# Minibinder edits against a TerB family protein

The target is a TerB family tellurite resistance protein from Gammaproteobacteria.

Target sequence: MLDRLKSLFASANSESKASAHDLELAAAALLVEVGHADHDSDPREAAAMIAIACKTLQLDKSEAQQLLQDAKHTQSSATSLYEFTELLNRHFSKAQKVELIEDCWRVAFADGDIDRYEDHMIRKIAELLYVSHADFIRAKLKIADTAKNNKR

Starting binder: SKEEKRAVYYTAADYFLQAQELWEQGSEESKATARRYNDEILRLLRRNGMERKARSFRRAFEEFVRAQ

Here is the predicted structure of the unmutated complex.
Amino acid sequence: MLDRLKSLFASANSESKASAHDLELAAAALLVEVGHADHDSDPREAAAMIAIACKTLQLDKSEAQQLLQDAKHTQSSATSLYEFTELLNRHFSKAQKVELIEDCWRVAFADGDIDRYEDHMIRKIAELLYVSHADFIRAKLKIADTAKNNKR
Amino acid sequence: SKEEKRAVYYTAADYFLQAQELWEQGSEESKATARRYNDEILRLLRRNGMERKARSFRRAFEEFVRAQ
């Protein structure tokens, strides 16, 4: 699985068409970066990332867990952020990019509060994806409202 | 190994998601099952030498329950 992420970067030099799985890996890597899923991620954030991978990326639980492990293993490097957003820029529509920003906010809101690191990271990802400031703010407010209204 | 511990971590996170879903069903039976899932998460993590993560999971579950 780690070799698949390395293959993505090698394929970028050879212009190959990115598969749906390659795009899933890139999106998962960005979510991992937001969630700090290395040592300090809150279990509620990790649970949110699994739920998103299952529902939004159409993965079963085993596939979601493996994908997030692989993304975390590779995403420890800061240079990976530029590589993943560049891949998504070639293949995602504006609507898909906005949806990804919404997913980033879902991870960040999973423990009820957003810290400055999460806000900064999501803002940086949105800039690299060319998501407008208006859409960035709208996505944040949408997910904040959703999190408040999901009290059962 | 690091890979094994990471796999255990995401297994624990999946069980935590299931515990949240069970708690949200609202019945006393579902809530008891959710607590049992949380207990199994803690045992799994401790068995793998991941005591700090076990404390993190316990606290996250307590906070989730309190927020309900």

All structures and changes in binding described here are computed predictions, not measurements.

Step 1. With A7→Y/L17→F/K53→Y, the modelled complex seems far more loosely bound than the starting one. Originally, binder A7 grazes target Q69, L17 rests on target A47, I50 and A51, and K53 hydrogen-bonds to the backbone of target H39. Three new aromatic rings may crowd these sites, but the variant cannot be placed reliably. The starting design remains the running best.

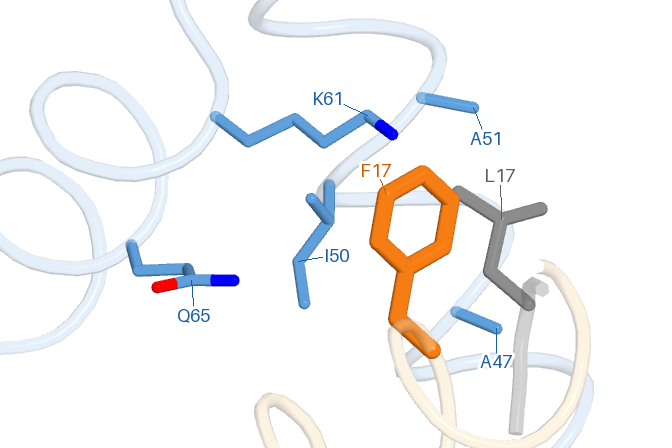
L17→F near target A47, I50 and A51, with the old side chain gray, the new one orange and target residues blue. The close-ups each come from a single predicted structure, whose polar contacts are dashed; some don't hold up in repeat predictions, and the text doesn't count them.

Step 2. The predicted grip of the Y10→E/F16→L/A60→L/F64→I variant loosens sharply, and the edits are dropped. In the running best, Y10 lies against target Q65, L68 and Q69, while binder F16, A60 and, marginally, F64 cover target P43 and R44. Trading a ring for a charge beside target L68 could be costly, though no dependable structure emerges to show it.

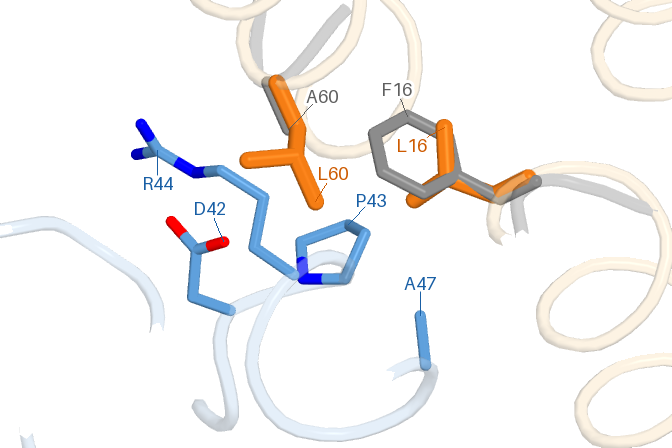
A60→L/F16→L laid onto the earlier design's pose, near target P43, R44 and A47.

Step 3. On this prediction, Y10→W would make binding stronger. The tryptophan, on binder helix 1, keeps the tyrosine's contacts with target Q65, L68 and Q69 and also reaches A46, M49 and I50. Its larger ring system probably fills this partly hydrophobic site more completely. The edit is carried forward.

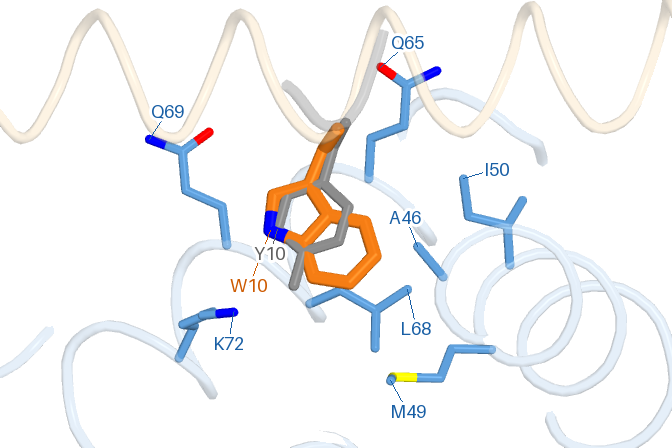
Y10→W among target A46, M49, I50, Q65, L68 and Q69.

Step 4. With E3→I, the modelled complex seems about as tightly bound as the running best. Near the start of helix 1, E3 only brushes target Q69 and H73. I3 has a backbone hydrogen bond to target Q69, but its hydrophobic side chain apparently finds little to cover. E3 stays.

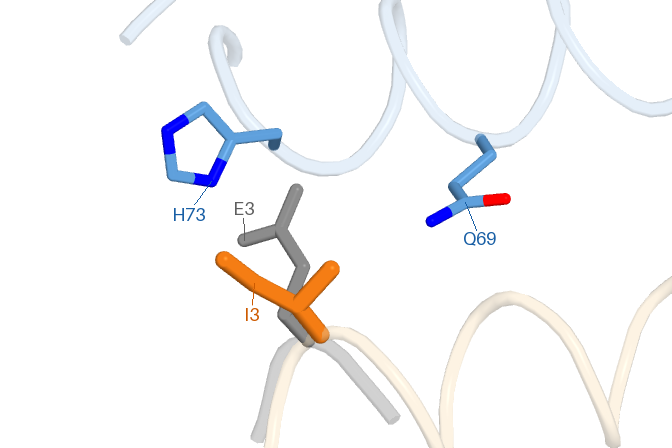
E3→I beside target Q69 and H73.

Step 5. The predicted grip of the Y9→H variant neither tightens nor loosens appreciably. Binder Y9 hydrogen-bonds to the backbone of target S41 and leans on A46, whereas the smaller histidine hardly reaches A46. The lost contacts do not explain the level result. Y9 stays.

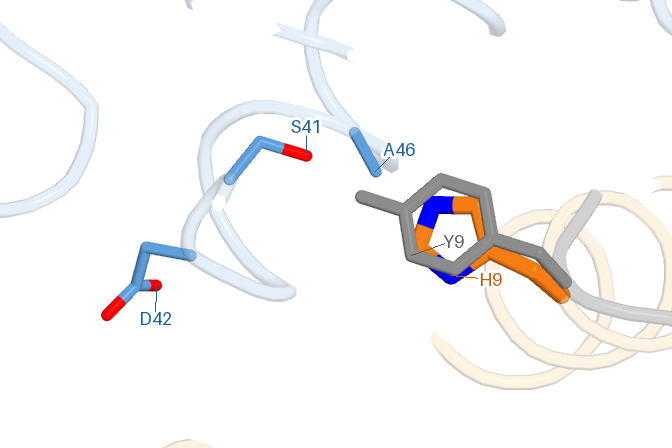
Y9→H beside target S41, D42 and A46.

Step 6. On this prediction, R6→I/A13→W/D14→Y/F16→D would make binding much weaker. The edits remove the salt bridge from D14 to target K61 and the ring covering target P43 and R44, and replace R6 beside target Q69. Tryptophan may also be too large where A13 meets target A46. No reliable arrangement is found, and nothing is kept.

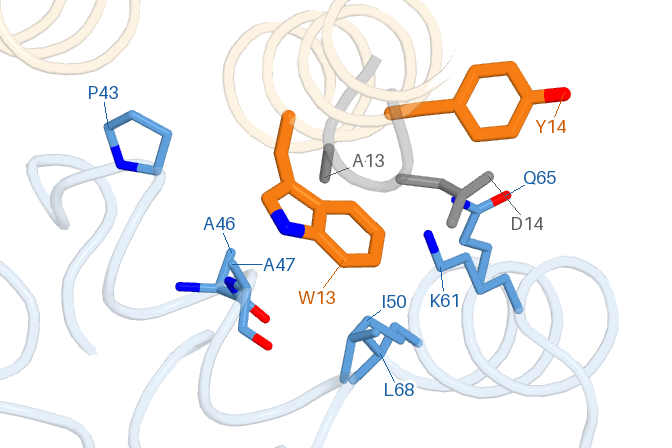
A13→W/D14→Y near target A46, I50, K61 and Q65.

Step 7. With F16→Y/L17→R/E21→Q/A60→E, the modelled complex seems far more loosely bound, and the set is discarded. Its geometry is uncertain, but R17 would bring positive charge near target K61 while binder E21, at the edge of that lysine's reach, loses its negative charge. E60 would put an acid against nonpolar target P43. Either effect could contribute.

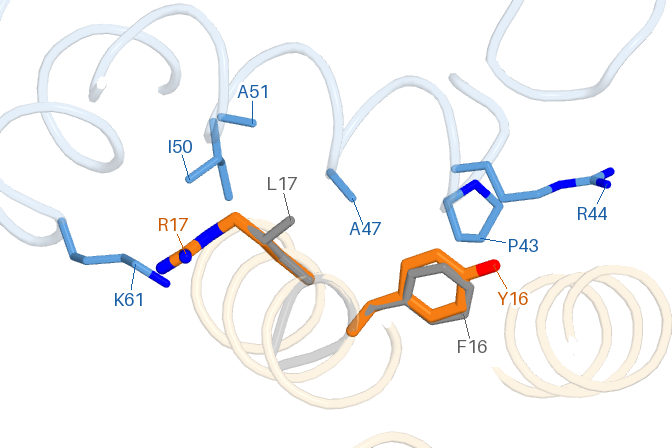
L17→R/F16→Y laid onto the earlier design's pose, near target P43, R44, I50 and K61.

Step 8. The predicted grip of the Y9→W/E63→K/Q68→D variant loosens greatly, leaving no trustworthy placement. Binder E63, on helix 3, pairs with target R44, so lysine may turn attraction into repulsion. W9 also lacks tyrosine's hydroxyl for bonding to target S41, while binder Q68 has little contact to lose. The running best stands.

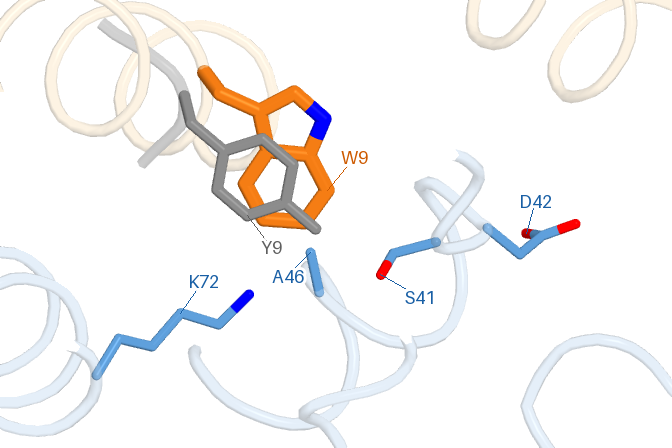
Y9→W near target S41, D42, A46 and K72.

Step 9. On this prediction, L17→V/Q18→N/E63→D would make binding much weaker. Each edit shortens a side chain: L17 on target A47, I50 and A51, Q18 near target K61, and E63 opposite target R44. The new contacts cannot be established, and the old ones alone do not explain so large a loss. None is kept.

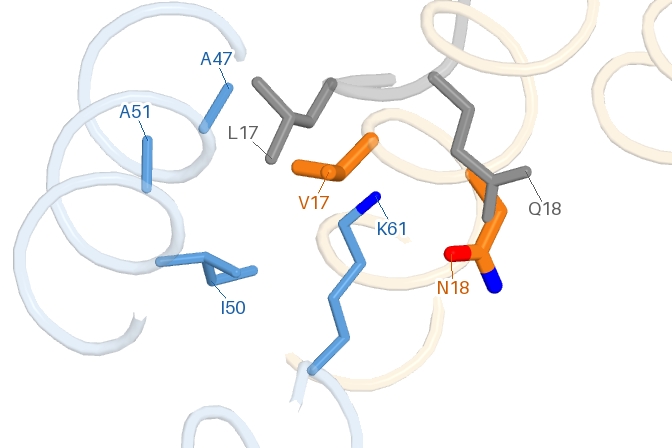
L17→V/Q18→N near target A47, I50, A51 and K61.

Step 10. With R6→E/Q18→E/Q25→E/K53→N, the modelled complex seems more tightly bound. E6 lies against target K72 as well as Q69, and E18 forms a salt bridge with target K61. N53 trades a salt bridge with target D40 for a hydrogen bond to the H39 backbone, and binder Y9 gains one to target S41. Binder E25 makes no lasting contact. Acids facing the target's lysines plausibly help, though no edit is isolated. All four are carried forward.

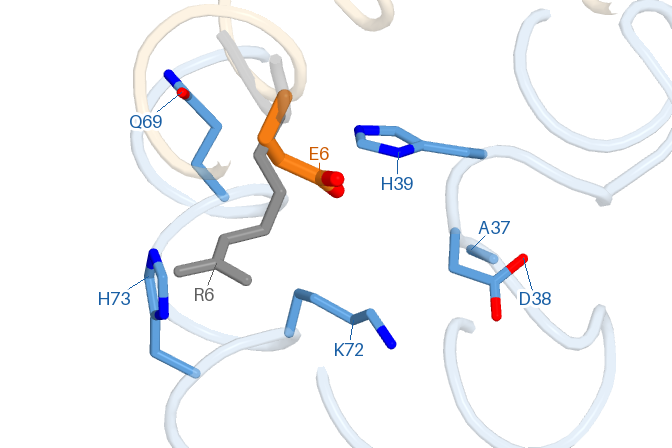
R6→E near target H39, Q69 and K72.

Step 11. The predicted grip of the D14→G/F16→L/L17→A variant stays about the same. G14 gives up the salt bridge to target K61 and the hydrogen bond to Q65. L16 touches target P43 and A47 instead of P43 and R44, and A17 still meets target A47 and I50. New contacts from binder Y9 to the target D38 backbone and from binder S56 to target P43 may offset the losses. The running best is unchanged.

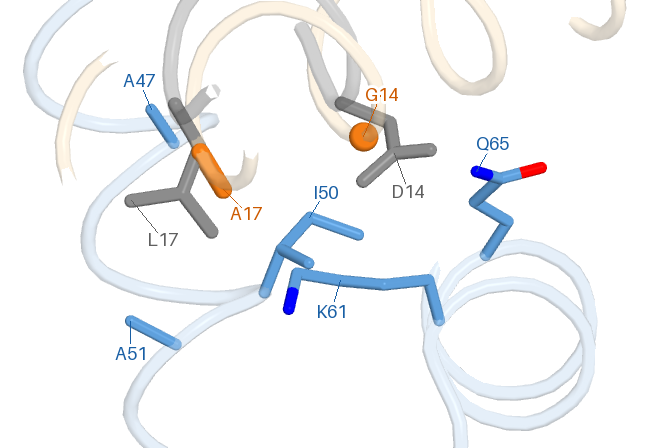
L17→A/D14→G near target A47, I50, K61 and Q65.

Step 12. On this prediction, F16→L/Q20→M/E63→D would make binding stronger. L16 covers target A47 along with P43 and R44, and M20 settles against target R44, while the shorter D63 loses its salt bridge there. Binder W10 and N53 gain packing against target M49 and H39 respectively, and Y9 loses its hydrogen bonds to target S41. Better packing may outweigh the lost polar contacts. All three are kept, including two that featured in much poorer combinations earlier.

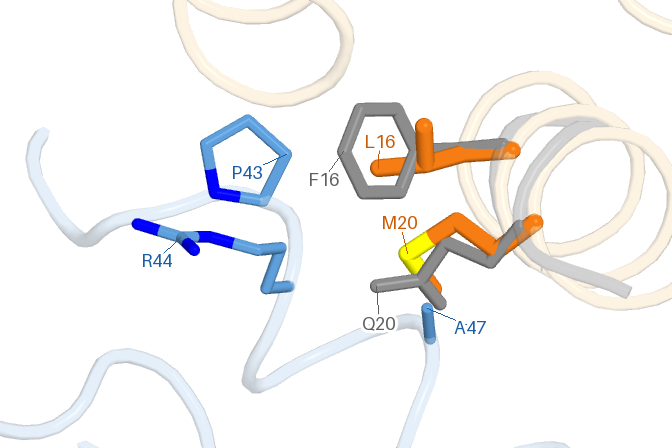
F16→L/Q20→M beside target P43, R44 and A47.

Step 13. With D14→Y/F64→Q/A67→N, the modelled complex seems more loosely bound. Y14 lies along target K61, S62 and Q65 without the aspartate's salt bridge or hydrogen bond, and binder Q64 and N67 hold no stable contact. Binder W10 also loses target M49, so the added bulk may shift helix 1. Despite new contacts from binder Y9 and L17, the edits are dropped.

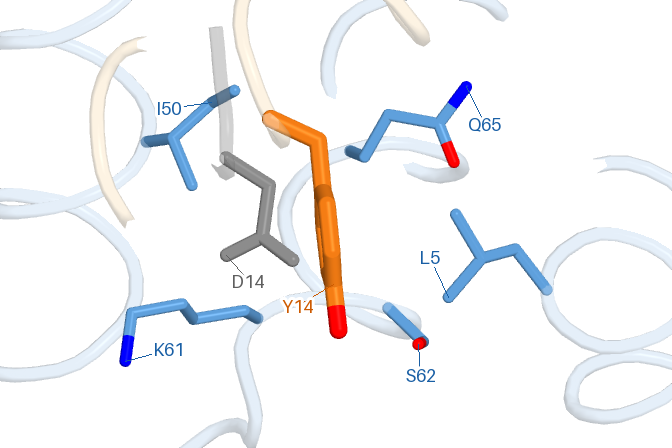
D14→Y beside target K61, S62 and Q65.

Step 14. The predicted grip of the W10→A/E18→R/N53→E variant loosens sharply. Of the broad site that W10 occupies, alanine reaches only target Q65 and L68. R18 loses the salt bridge to target K61, while E53 still engages target H39. Emptying the tryptophan's site is a likely cause, in line with step 3, but the charge changes may contribute. Nothing is kept.

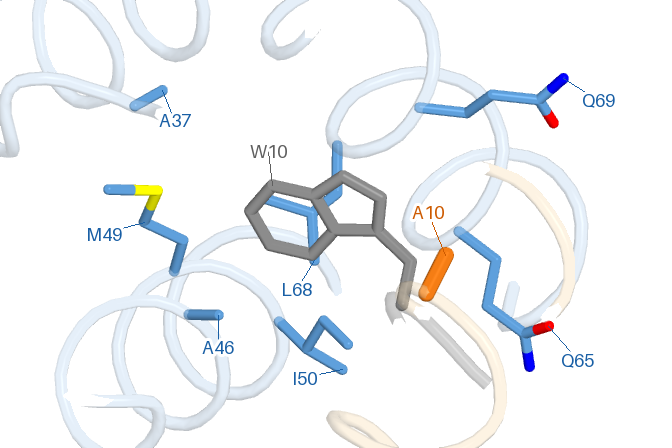
W10→A among target A46, M49, I50, Q65 and L68.

Step 15. On this prediction, E6→G/Y9→W/D14→S/L16→F would make binding weaker. W9 spreads over the target loop at A37, D38, H39 and S41, but G6 loses target Q69, S14 only skims target K61 and Q65, and F16 misses target A47. Binder M20 also leaves target R44. These losses seem to outweigh both the larger ring and a new salt bridge from binder E21 to target K61. The running best stands.

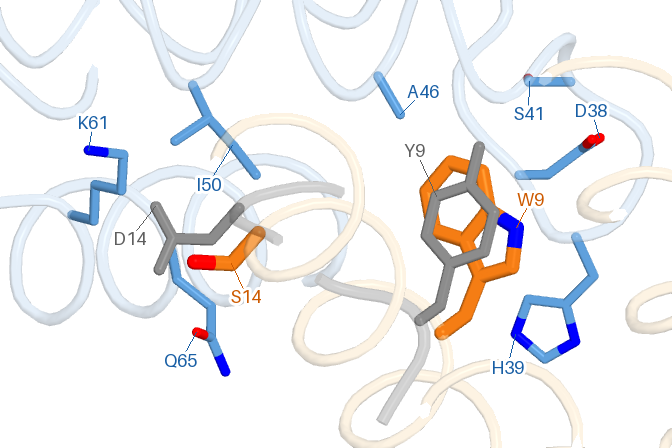
Y9→W/D14→S near target D38, H39, S41, K61 and Q65.

Step 16. With L17→D/S56→N/A67→E, the modelled complex seems more tightly bound. D17 gives up target I50 and A51 for a salt bridge with K61, and binder D14 now meets target I50. On helix 3, N56 stays against target P43 and adds a hydrogen bond to the H39 backbone, while E67 pairs with target R44 and K151. Better charge matching probably helps, though the credit belongs to the set. All three are kept.

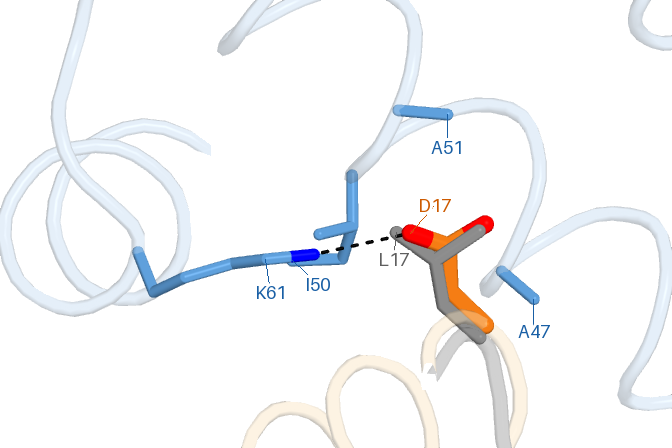
L17→D near target A47, I50, A51 and K61.

The step 16 design is the best overall. Its interface is modelled with confidence, and it is predicted to bind far better than the start.

Final binder: SKEEKEAVYWTAADYLDEAMELWEEGSEESKATARRYNDEILRLLRRNGMERNARNFRRAFEDFVREQ

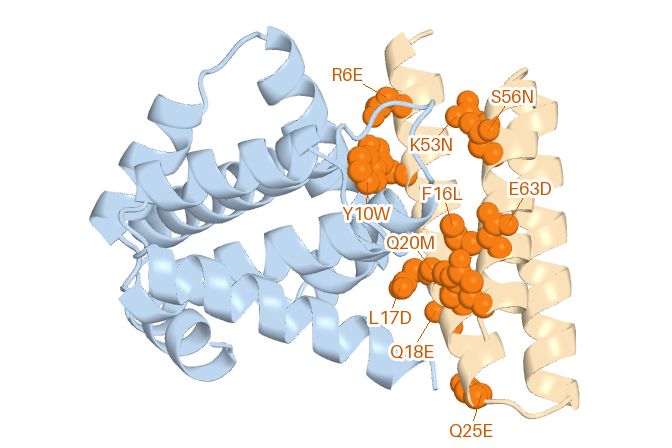
The final complex, with the target pale blue, the binder pale orange and side chains that differ from the start as orange spheres.

The predictions favor a large aromatic anchor at binder position 10. Tryptophan there spans target A37, A46, M49, I50, Q65, L68 and Q69, and is the only improvement traced to a single edit. Nearby, they favor keeping a small A13 against target A46 and nonpolar L16, M20, F57 and A60 over the target's P43, R44 and A47 patch.

Around this core, the favored designs face target lysines and arginine with acids: E6 by target K72, D14 and D17 at target K61 with binder E18 nearby, and E67 at target R44 and K151. Hydrogen-bonding side chains at binder Y9, N53 and N56 hold the target loop at D38 and H39, and binder R52 pairs with target D40. Not every polar contact appears essential, since those of binder Y9, D14 and E63 are each lost in some variant without a net penalty.

The predictions argue against a small or charged residue at binder position 10. More tentatively, because these edits come only in groups, they disfavor bulky residues at 13, 14 or 60 and positive charge at 17, 18 or 63.